Target, a BON domain-containing protein from Chitinophagaceae: MSSSDFDKHSEELQEKVRLSREAFEIATQLGMKLRTRFQIADLNVAATIQQELVITGRIKSETEREEIMQFLYTEMPGWHINLNLSSVQE

Starting antibody Fv, with heavy (HC) and light (LC) chains each numbered sequentially: VH: QVQLQQSGAELARPGASVKLSCKASGYTFTSGYMQWLKQRPGQGLEWIGAIYPKNGDTKFTQKFKDKATLTADKSSTTAYMQLSSLASEDSAVYYCARGHGLRPYMAYWGQGTTLTVSS VL: QAVVTQESALTTSPGETVTLTCRSSTGAVTDDHEANWVQEKPDHLFTGLIGGTSNRIPGVPARFSGSLIGDKAALIITGAQTEDEAIYFCALAYIGVWVFGGGTKLTVL

Here is the predicted structure of the unmutated complex.
Amino acid sequence: MSSSDFDKHSEELQEKVRLSREAFEIATQLGMKLRTRFQIADLNVAATIQQELVITGRIKSETEREEIMQFLYTEMPGWHINLNLSSVQE
Amino acid sequence: QVQLQQSGAELARPGASVKLSCKASGYTFTSGYMQWLKQRPGQGLEWIGAIYPKNGDTKFTQKFKDKATLTADKSSTTAYMQLSSLASEDSAVYYCARGHGLRPYMAYWGQGTTLTVSS
Amino acid sequence: QAVVTQESALTTSPGETVTLTCRSSTGAVTDDHEANWVQEKPDHLFTGLIGGTSNRIPGVPARFSGSLIGDKAALIITGAQTEDEAIYFCALAYIGVWVFGGGTKLTVL
């Protein structure tokens, strides 16, 4: 690896660390908003450095799923949303 | 340094199609949406839509859903917009834009591609 | 559909503070609208200034700031300079799409 390649690699790593911290803060804030607005069991919210939100948990019905998706489109414009919610029986 | 380099000016006939390109550099191409915008002379901006290059997912303002097709080539870090069934109202300057960091703002813009649809 | 409204034109002088506003037809502008401010200078030179209501994009001069004032988003230029003569657009986020205002032509005399 040349000296020039090493410097580029170091700058890329530093940028990934900054983005990872930003992603964690975003996911934490969104998680608090979701817990305030909805009843989602075992809620987990992750955000990636590729602007993807991965949300998992359990909900009461598919009606609530649609409400959550609309909320996410409103709150997180420009993010790719991967909403993995399962319905609890009854 | 984020750079968005757009293809050159286009002249087209009504009813034709045109494909515009936006080559990205200075960031990871798959890390967020590439956005597209339209500006007609003396008028404001319209947001056309966006593509997520990692998997090709797209979003559109309803007006453009049947007018524009967005694609992306990860190997060349280039996004494309094809405009179909061209009419005089499609004459405009078209821009690509992207956010800063993980923020989906319209922070960095291409230089624009002028499309003229002449009868 | 939502309509975003801006002043058509404003005139200011070097050193003055000027405020541009951005109104939504759907009600009060909030942080959820993720207000963006973009500057257009001659020959279609577009530069992002502010996103997320108040977050200055790196490299943008500190005299540019963003906030919510009443029920509108605002771009505030504190100590306007002659090079700030430009058209300023705001954009608000609505359910997966962005809607732009008509732009404000700022003249600095």

All structures and binding changes here are computational predictions, not experimental observations.

## Round 1: HC G101Y

HC G101Y, in CDR-H3, is expected to give a weaker binder than the starting design. The glycine only grazes target L19 and Q51. The variant has no reliable pose, so it is unclear how the much larger tyrosine would sit. The starting design remains the incumbent.

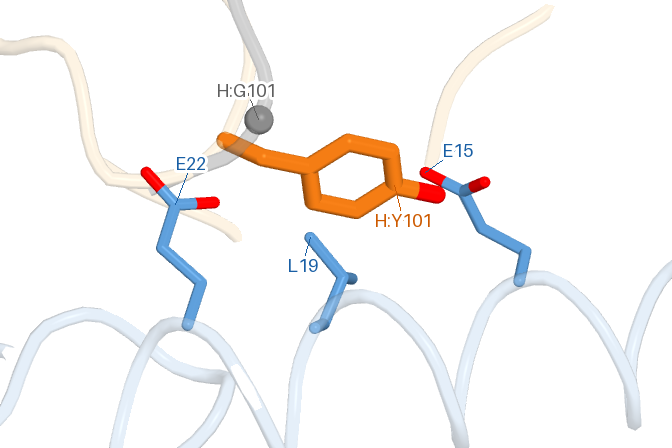
HC G101Y overlaid on the earlier pose near target E15, L19 and E22, with the old side chain gray, the new one orange and target residues blue. The close-ups each come from a single predicted structure, whose polar contacts are dashed; the text counts only contacts that most of the models share.

## Round 2: HC Y33F

HC Y33F, in CDR-H1, is predicted to be tolerated, with essentially no change. Phenylalanine rests against target G78, W79 and H80 just as tyrosine does, which suggests that the ring matters more than the hydroxyl. The substitution is not kept.

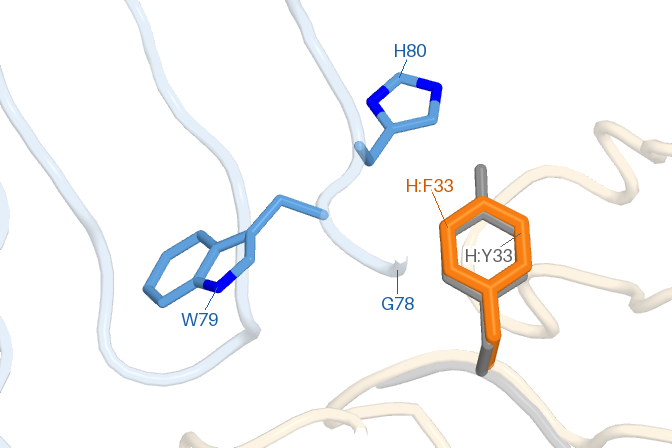
HC Y33F beside target G78, W79 and H80.

## Round 3: HC S31T, K54T, D57E, L102R

With HC S31T, K54T, D57E and L102R together, predicted affinity falls sharply, and the complex cannot be modelled with confidence. In the incumbent, HC L102 nestles among target L19, E22, A23, I49, Q51 and W79, a largely nonpolar site that may suit arginine poorly. HC K54 and D57 also hydrogen-bond to target Q50 and H80, respectively, so several contacts are at risk and no single substitution can be blamed.

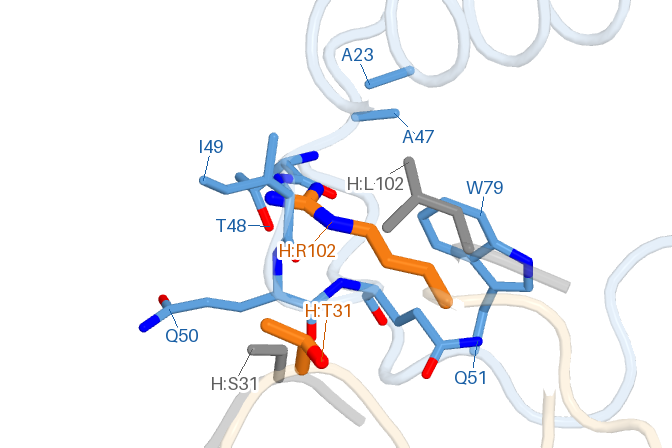
HC L102R and S31T overlaid on the earlier pose near target A23, I49, Q50, Q51 and W79.

## Round 4: HC S31D, Y52D, D57Y; LC E34Q

The predicted effect of HC S31D, Y52D and D57Y with LC E34Q is negative. The set replaces both CDR-H2 residues that lie against target H80, HC Y52 and D57, and changes LC E34 beside target P77. Disturbing the hold on target H80 is a plausible cause, but the new pose is too uncertain to tell.

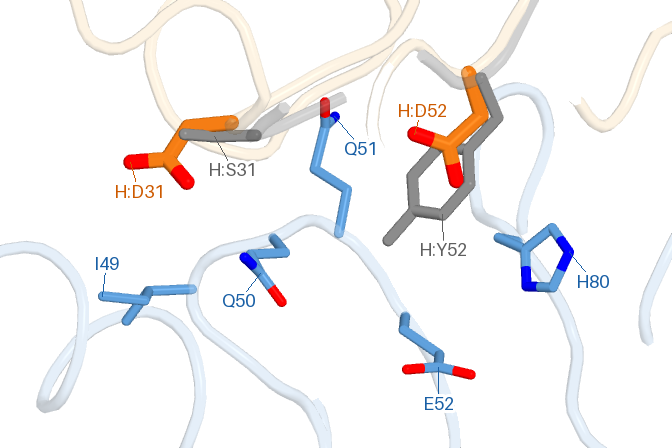
HC Y52D and S31D overlaid on the earlier pose near target I49, Q50, Q51, E52 and H80.

## Round 5: HC Y33F, Y52N; LC D32R, I95V

Combining HC Y33F and Y52N with LC D32R and I95V is predicted to be very damaging. Arginine could in principle relieve the repulsion between LC D32 and target E75, but no dependable pose emerges to show it. Since HC Y33F is neutral alone, suspicion falls on the others, including the loss of the HC Y52 ring from target Q50 and H80.

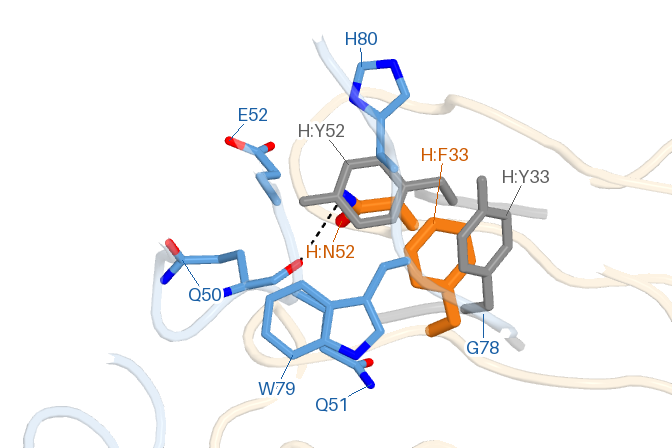
HC Y33F and Y52N near target Q50, G78, W79 and H80.

## Round 6: HC Y52D

HC Y52D alone is expected to make a much weaker binder, and its placement on the target is unresolved. The tyrosine lies against target Q50 and H80 and hydrogen-bonds to the backbone of the former. A short, charged aspartate probably cannot replace that reach or surface. All three variants lacking this tyrosine fare poorly.

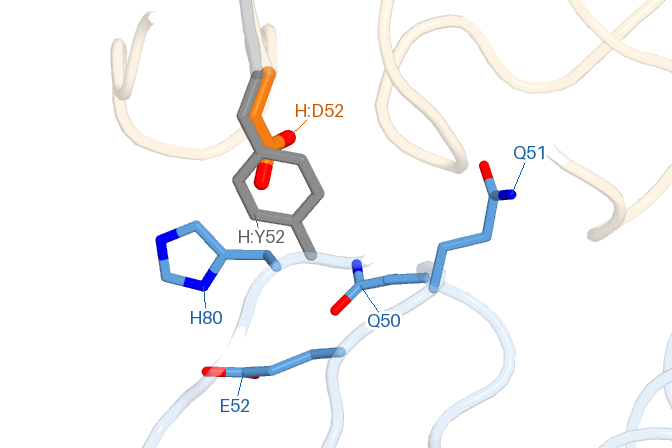
HC Y52D overlaid on the earlier pose near target Q50, Q51, E52 and H80.

## Round 7: HC K54Y

Predicted affinity falls with HC K54Y, in CDR-H2. The lysine forms a salt bridge with target E52 and both touches and hydrogen-bonds to target Q50. Tyrosine gives up the charge, and without a trustworthy pose there is no telling what it offers in return in this background.

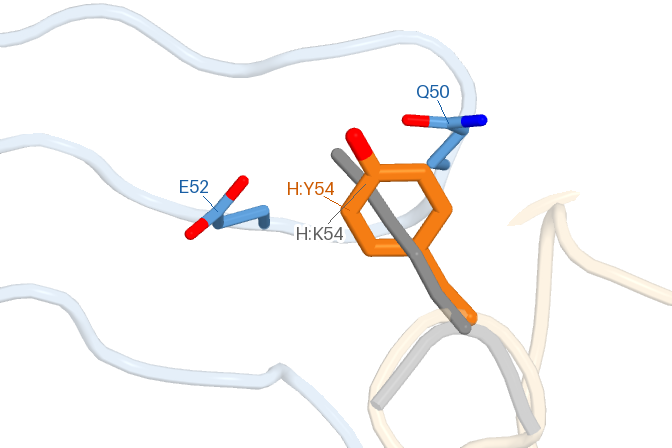
HC K54Y overlaid on the earlier pose near target Q50 and E52.

## Round 8: HC K54G

HC K54G is predicted to be damaging. Glycine leaves no side chain to meet target Q50 or E52, which may explain the loss, though the model cannot place this variant reliably. The starting design is still the incumbent.

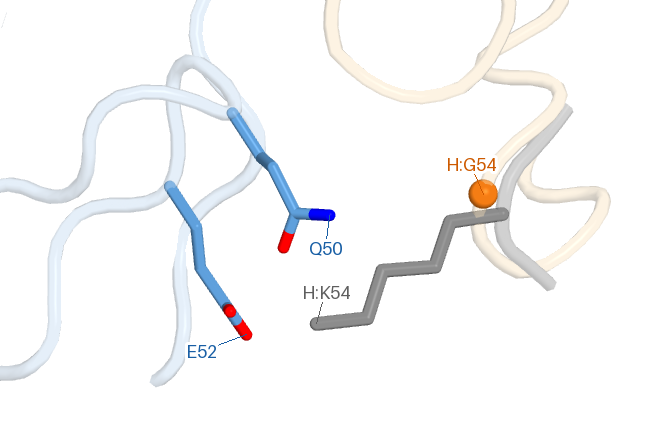
HC K54G overlaid on the earlier pose near target Q50 and E52.

## Round 9: LC E34Y

With LC E34Y, in CDR-L1, predicted affinity rises. The glutamate only rests against target P77. Tyrosine keeps that contact, extends to target E75 and hydrogen-bonds to its backbone, while HC L102 gains a backbone hydrogen bond to target W79. Aromatic rings pair well with proline, and removing a negative charge near an acidic target residue probably helps too. This variant becomes the incumbent.

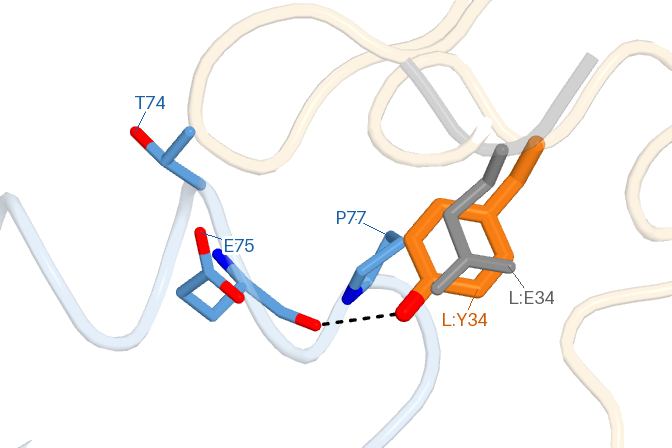
LC E34Y beside target T74, E75 and P77.

## Round 10: HC S31R, Y33I, R103D; LC A93L

HC S31R, Y33I and R103D with LC A93L have a strongly negative predicted effect, and yield no credible pose. HC R103 forms a salt bridge with target E22, which aspartate would be likely to repel. The set also removes the HC Y33 ring from target G78, W79 and H80, and adds bulk beside target Q50 and P77. Any of these could contribute.

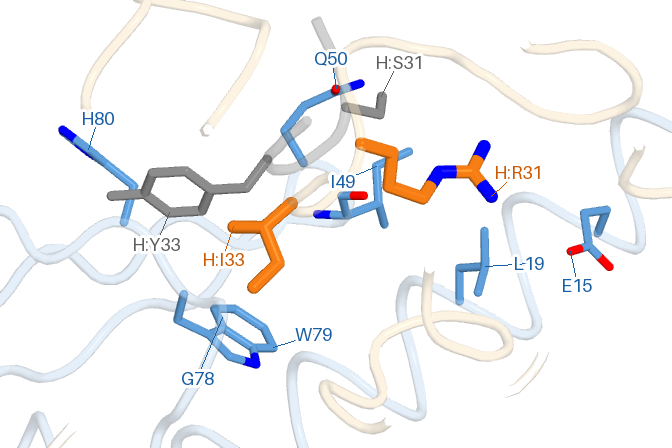
HC Y33I and S31R near target I49, Q50, G78, W79 and H80.

## Round 11: HC G101S, L102F; LC D32H, I95Y

The variant with HC G101S and L102F plus LC D32H and I95Y is expected to be a weaker binder. HC F102 touches the same residues as leucine but loses the backbone hydrogen bond to target W79. LC H32 turns a repulsion with target E75 into a hydrogen bond, and LC Y95 meets target Q70 instead of Y73.

Elsewhere, HC G32 loses its backbone bond with target Q50, while HC Y33 gains one to target Q51. These mixed changes do not single out a cause.

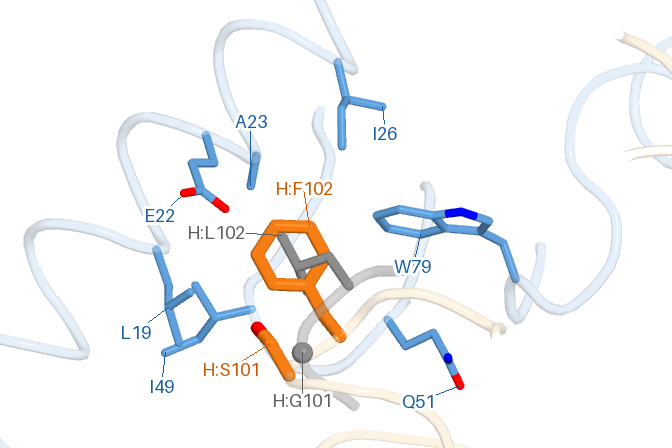
HC L102F and G101S among target L19, E22, A23, I26, I49, Q51 and W79.

## Round 12: HC T28I, G101Y; LC A93S, I95M

Together, HC T28I and G101Y with LC A93S and I95M are predicted to be advantageous. HC Y101 now leans on target L19, and the flexible LC M95 spans target Q70 and Y73, where isoleucine reaches only the latter. LC S93 eases away from target P77, and HC I28 has no consistent contact. The backbone bonds from HC G32 to target Q50 and HC L102 to target W79 are lost, as is HC L102's packing on target Q51.

Broader contact with the target helices may outweigh those losses, but no substitution can be credited alone. HC G101Y is unfavorable in round 1, so its effect may depend on context. All four pass into the new incumbent.

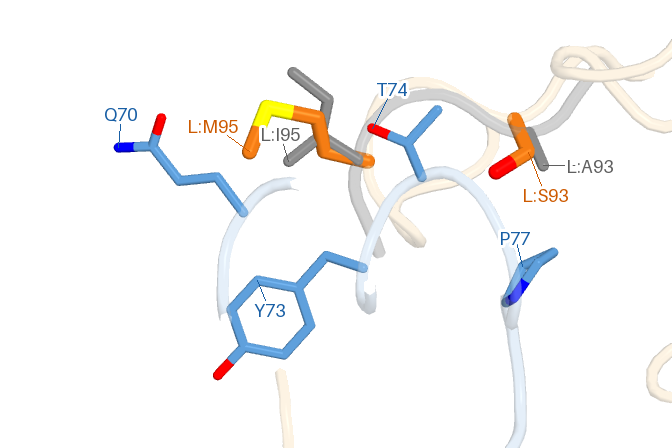
LC I95M and A93S near target Q70, Y73, T74 and P77.

## Round 13: HC K54Y

On this incumbent, HC K54Y is expected to give a stronger binder. The lysine's salt bridge to target E52 and hydrogen bond to target Q50 give way to ring packing on target Q50. HC Y52 also settles against that residue, HC G32 regains its backbone bond to it, and HC S31 hydrogen-bonds to the backbone of target I49. HC N55 loses its bond to target H80, and HC P104 its contact with target G78.

A closer fit around target Q50 may explain the gain. The reversal from round 7 suggests that it relies on the substitutions adopted since. HC Y54 joins the incumbent.

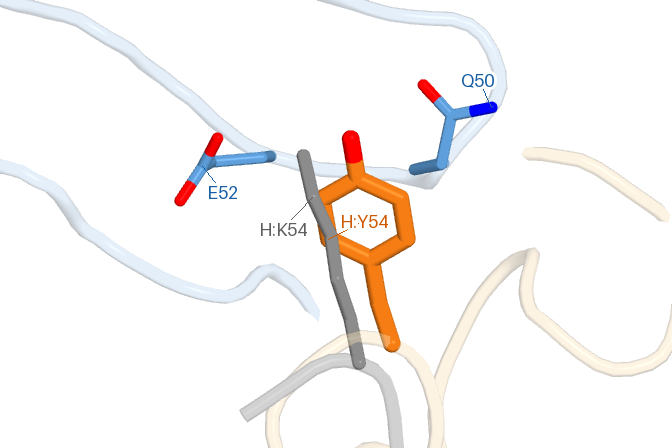
HC K54Y beside target Q50 and E52.

## Round 14: HC R103K

Predicted affinity holds about level with HC R103K, in CDR-H3. Lysine preserves the salt bridge to target E22. The position's backbone hydrogen bond to target Q51 disappears, while HC N55 recovers its bond to target H80. Positive charge appears to be the main requirement, and the incumbent keeps arginine.

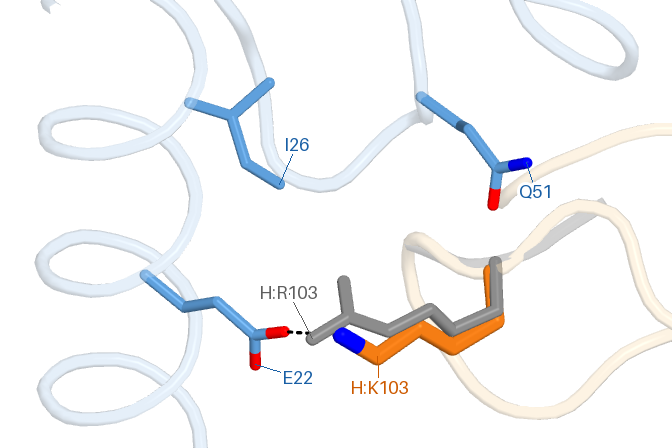
HC R103K near target E22, I26 and Q51.

## Round 15: HC G32P

HC G32P, in CDR-H1, is predicted to be highly damaging. The glycine's backbone-to-backbone hydrogen bond with target Q50 is lost, along with the HC S31 bond to target I49 and the HC Y33 contact with target H80. Proline touches target Q51 and HC Y101 reaches target E22, evidently too little compensation. Proline lacks an amide hydrogen and restricts the backbone, so it probably upsets the loop's close fit.

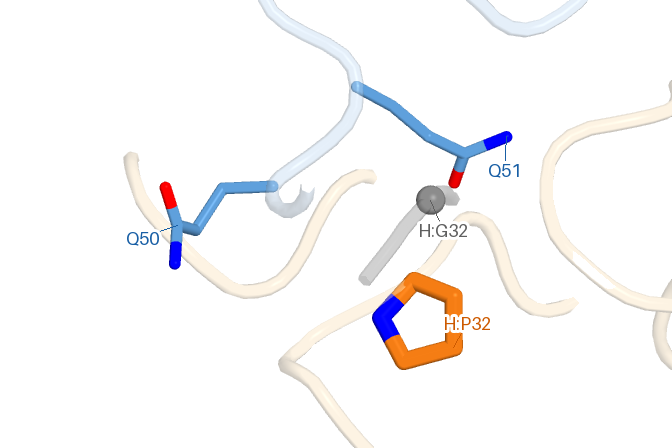
HC G32P beside target Q50 and Q51.

## Round 16: HC S31G

The predicted effect of HC S31G is negative. Serine hydrogen-bonds to the backbone of target I49, whereas glycine only brushes target I49, Q50 and Q51. The lost hydroxyl is the likely reason, perhaps along with a floppier loop. Serine stays.

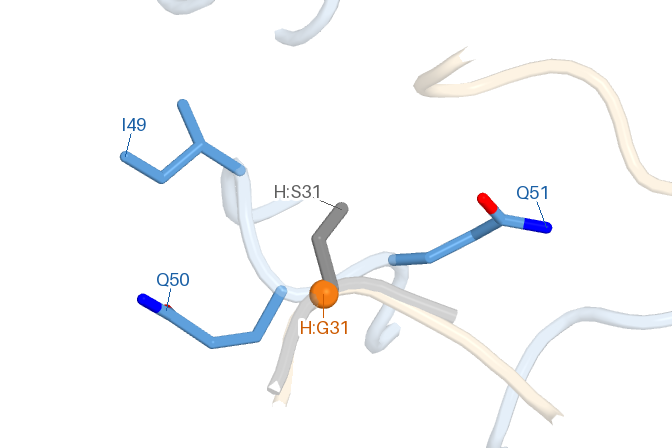
HC S31G beside target I49, Q50 and Q51.

## Round 17: HC G32E

Predicted affinity drops steeply with HC G32E, and no convincing pose is found. Glycine lets the loop come close enough to bond with the backbone of target Q50. Taken with the proline result, this suggests there is little room for a side chain here. The incumbent is unchanged.

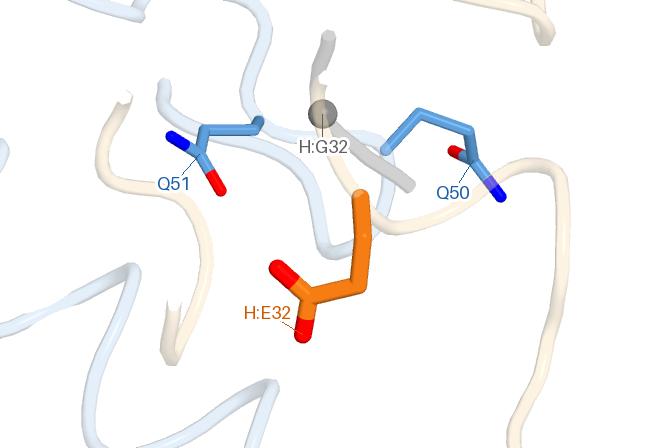
HC G32E overlaid on the earlier pose near target Q50 and Q51.

## Final design

The best design comes from round 13 and carries HC T28I, K54Y and G101Y with LC E34Y, A93S and I95M. It is expected to be a much stronger binder than the start, and its interface is modelled with confidence. In that model, HC I28 also reaches target K16.

Final sequence: VH: QVQLQQSGAELARPGASVKLSCKASGYIFTSGYMQWLKQRPGQGLEWIGAIYPYNGDTKFTQKFKDKATLTADKSSTTAYMQLSSLASEDSAVYYCARGHYLRPYMAYWGQGTTLTVSS VL: QAVVTQESALTTSPGETVTLTCRSSTGAVTDDHYANWVQEKPDHLFTGLIGGTSNRIPGVPARFSGSLIGDKAALIITGAQTEDEAIYFCALSYMGVWVFGGGTKLTVL

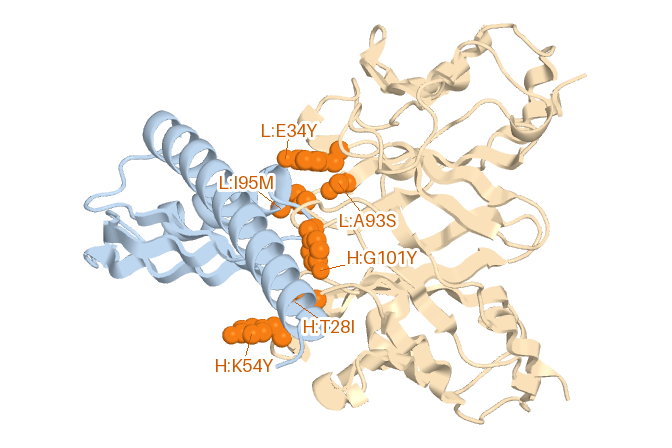
The final complex, with the target pale blue, the binder pale orange and side chains that differ from the start as orange spheres.

## What the target wants

Around target I49, Q50 and H80, the predictions favor a close backbone fit flanked by aromatic rings: glycine at HC 32, serine at HC 31, tyrosine at HC 52 and either tyrosine or phenylalanine at HC 33. HC D57 adds a hydrogen bond to target H80, though it is never tested alone. Tyrosine at HC 54 helps only in the later background.

At the target helix bearing L19, E22, A23 and I26, the preferred designs keep a hydrophobic leucine at HC 102 and a positive charge at HC 103. Beside target E75 and P77, tyrosine at LC 34 is favored for its ring and backbone hydrogen bond. HC Y101 and LC M95 extend the contact surface, but are supported only as part of a set.

The predictions argue against proline or glutamate at HC 32, glycine at HC 31 or 54, and aspartate at HC 52. Arginine at HC 102 and aspartate at HC 103 also look risky, although both appear only alongside other substitutions.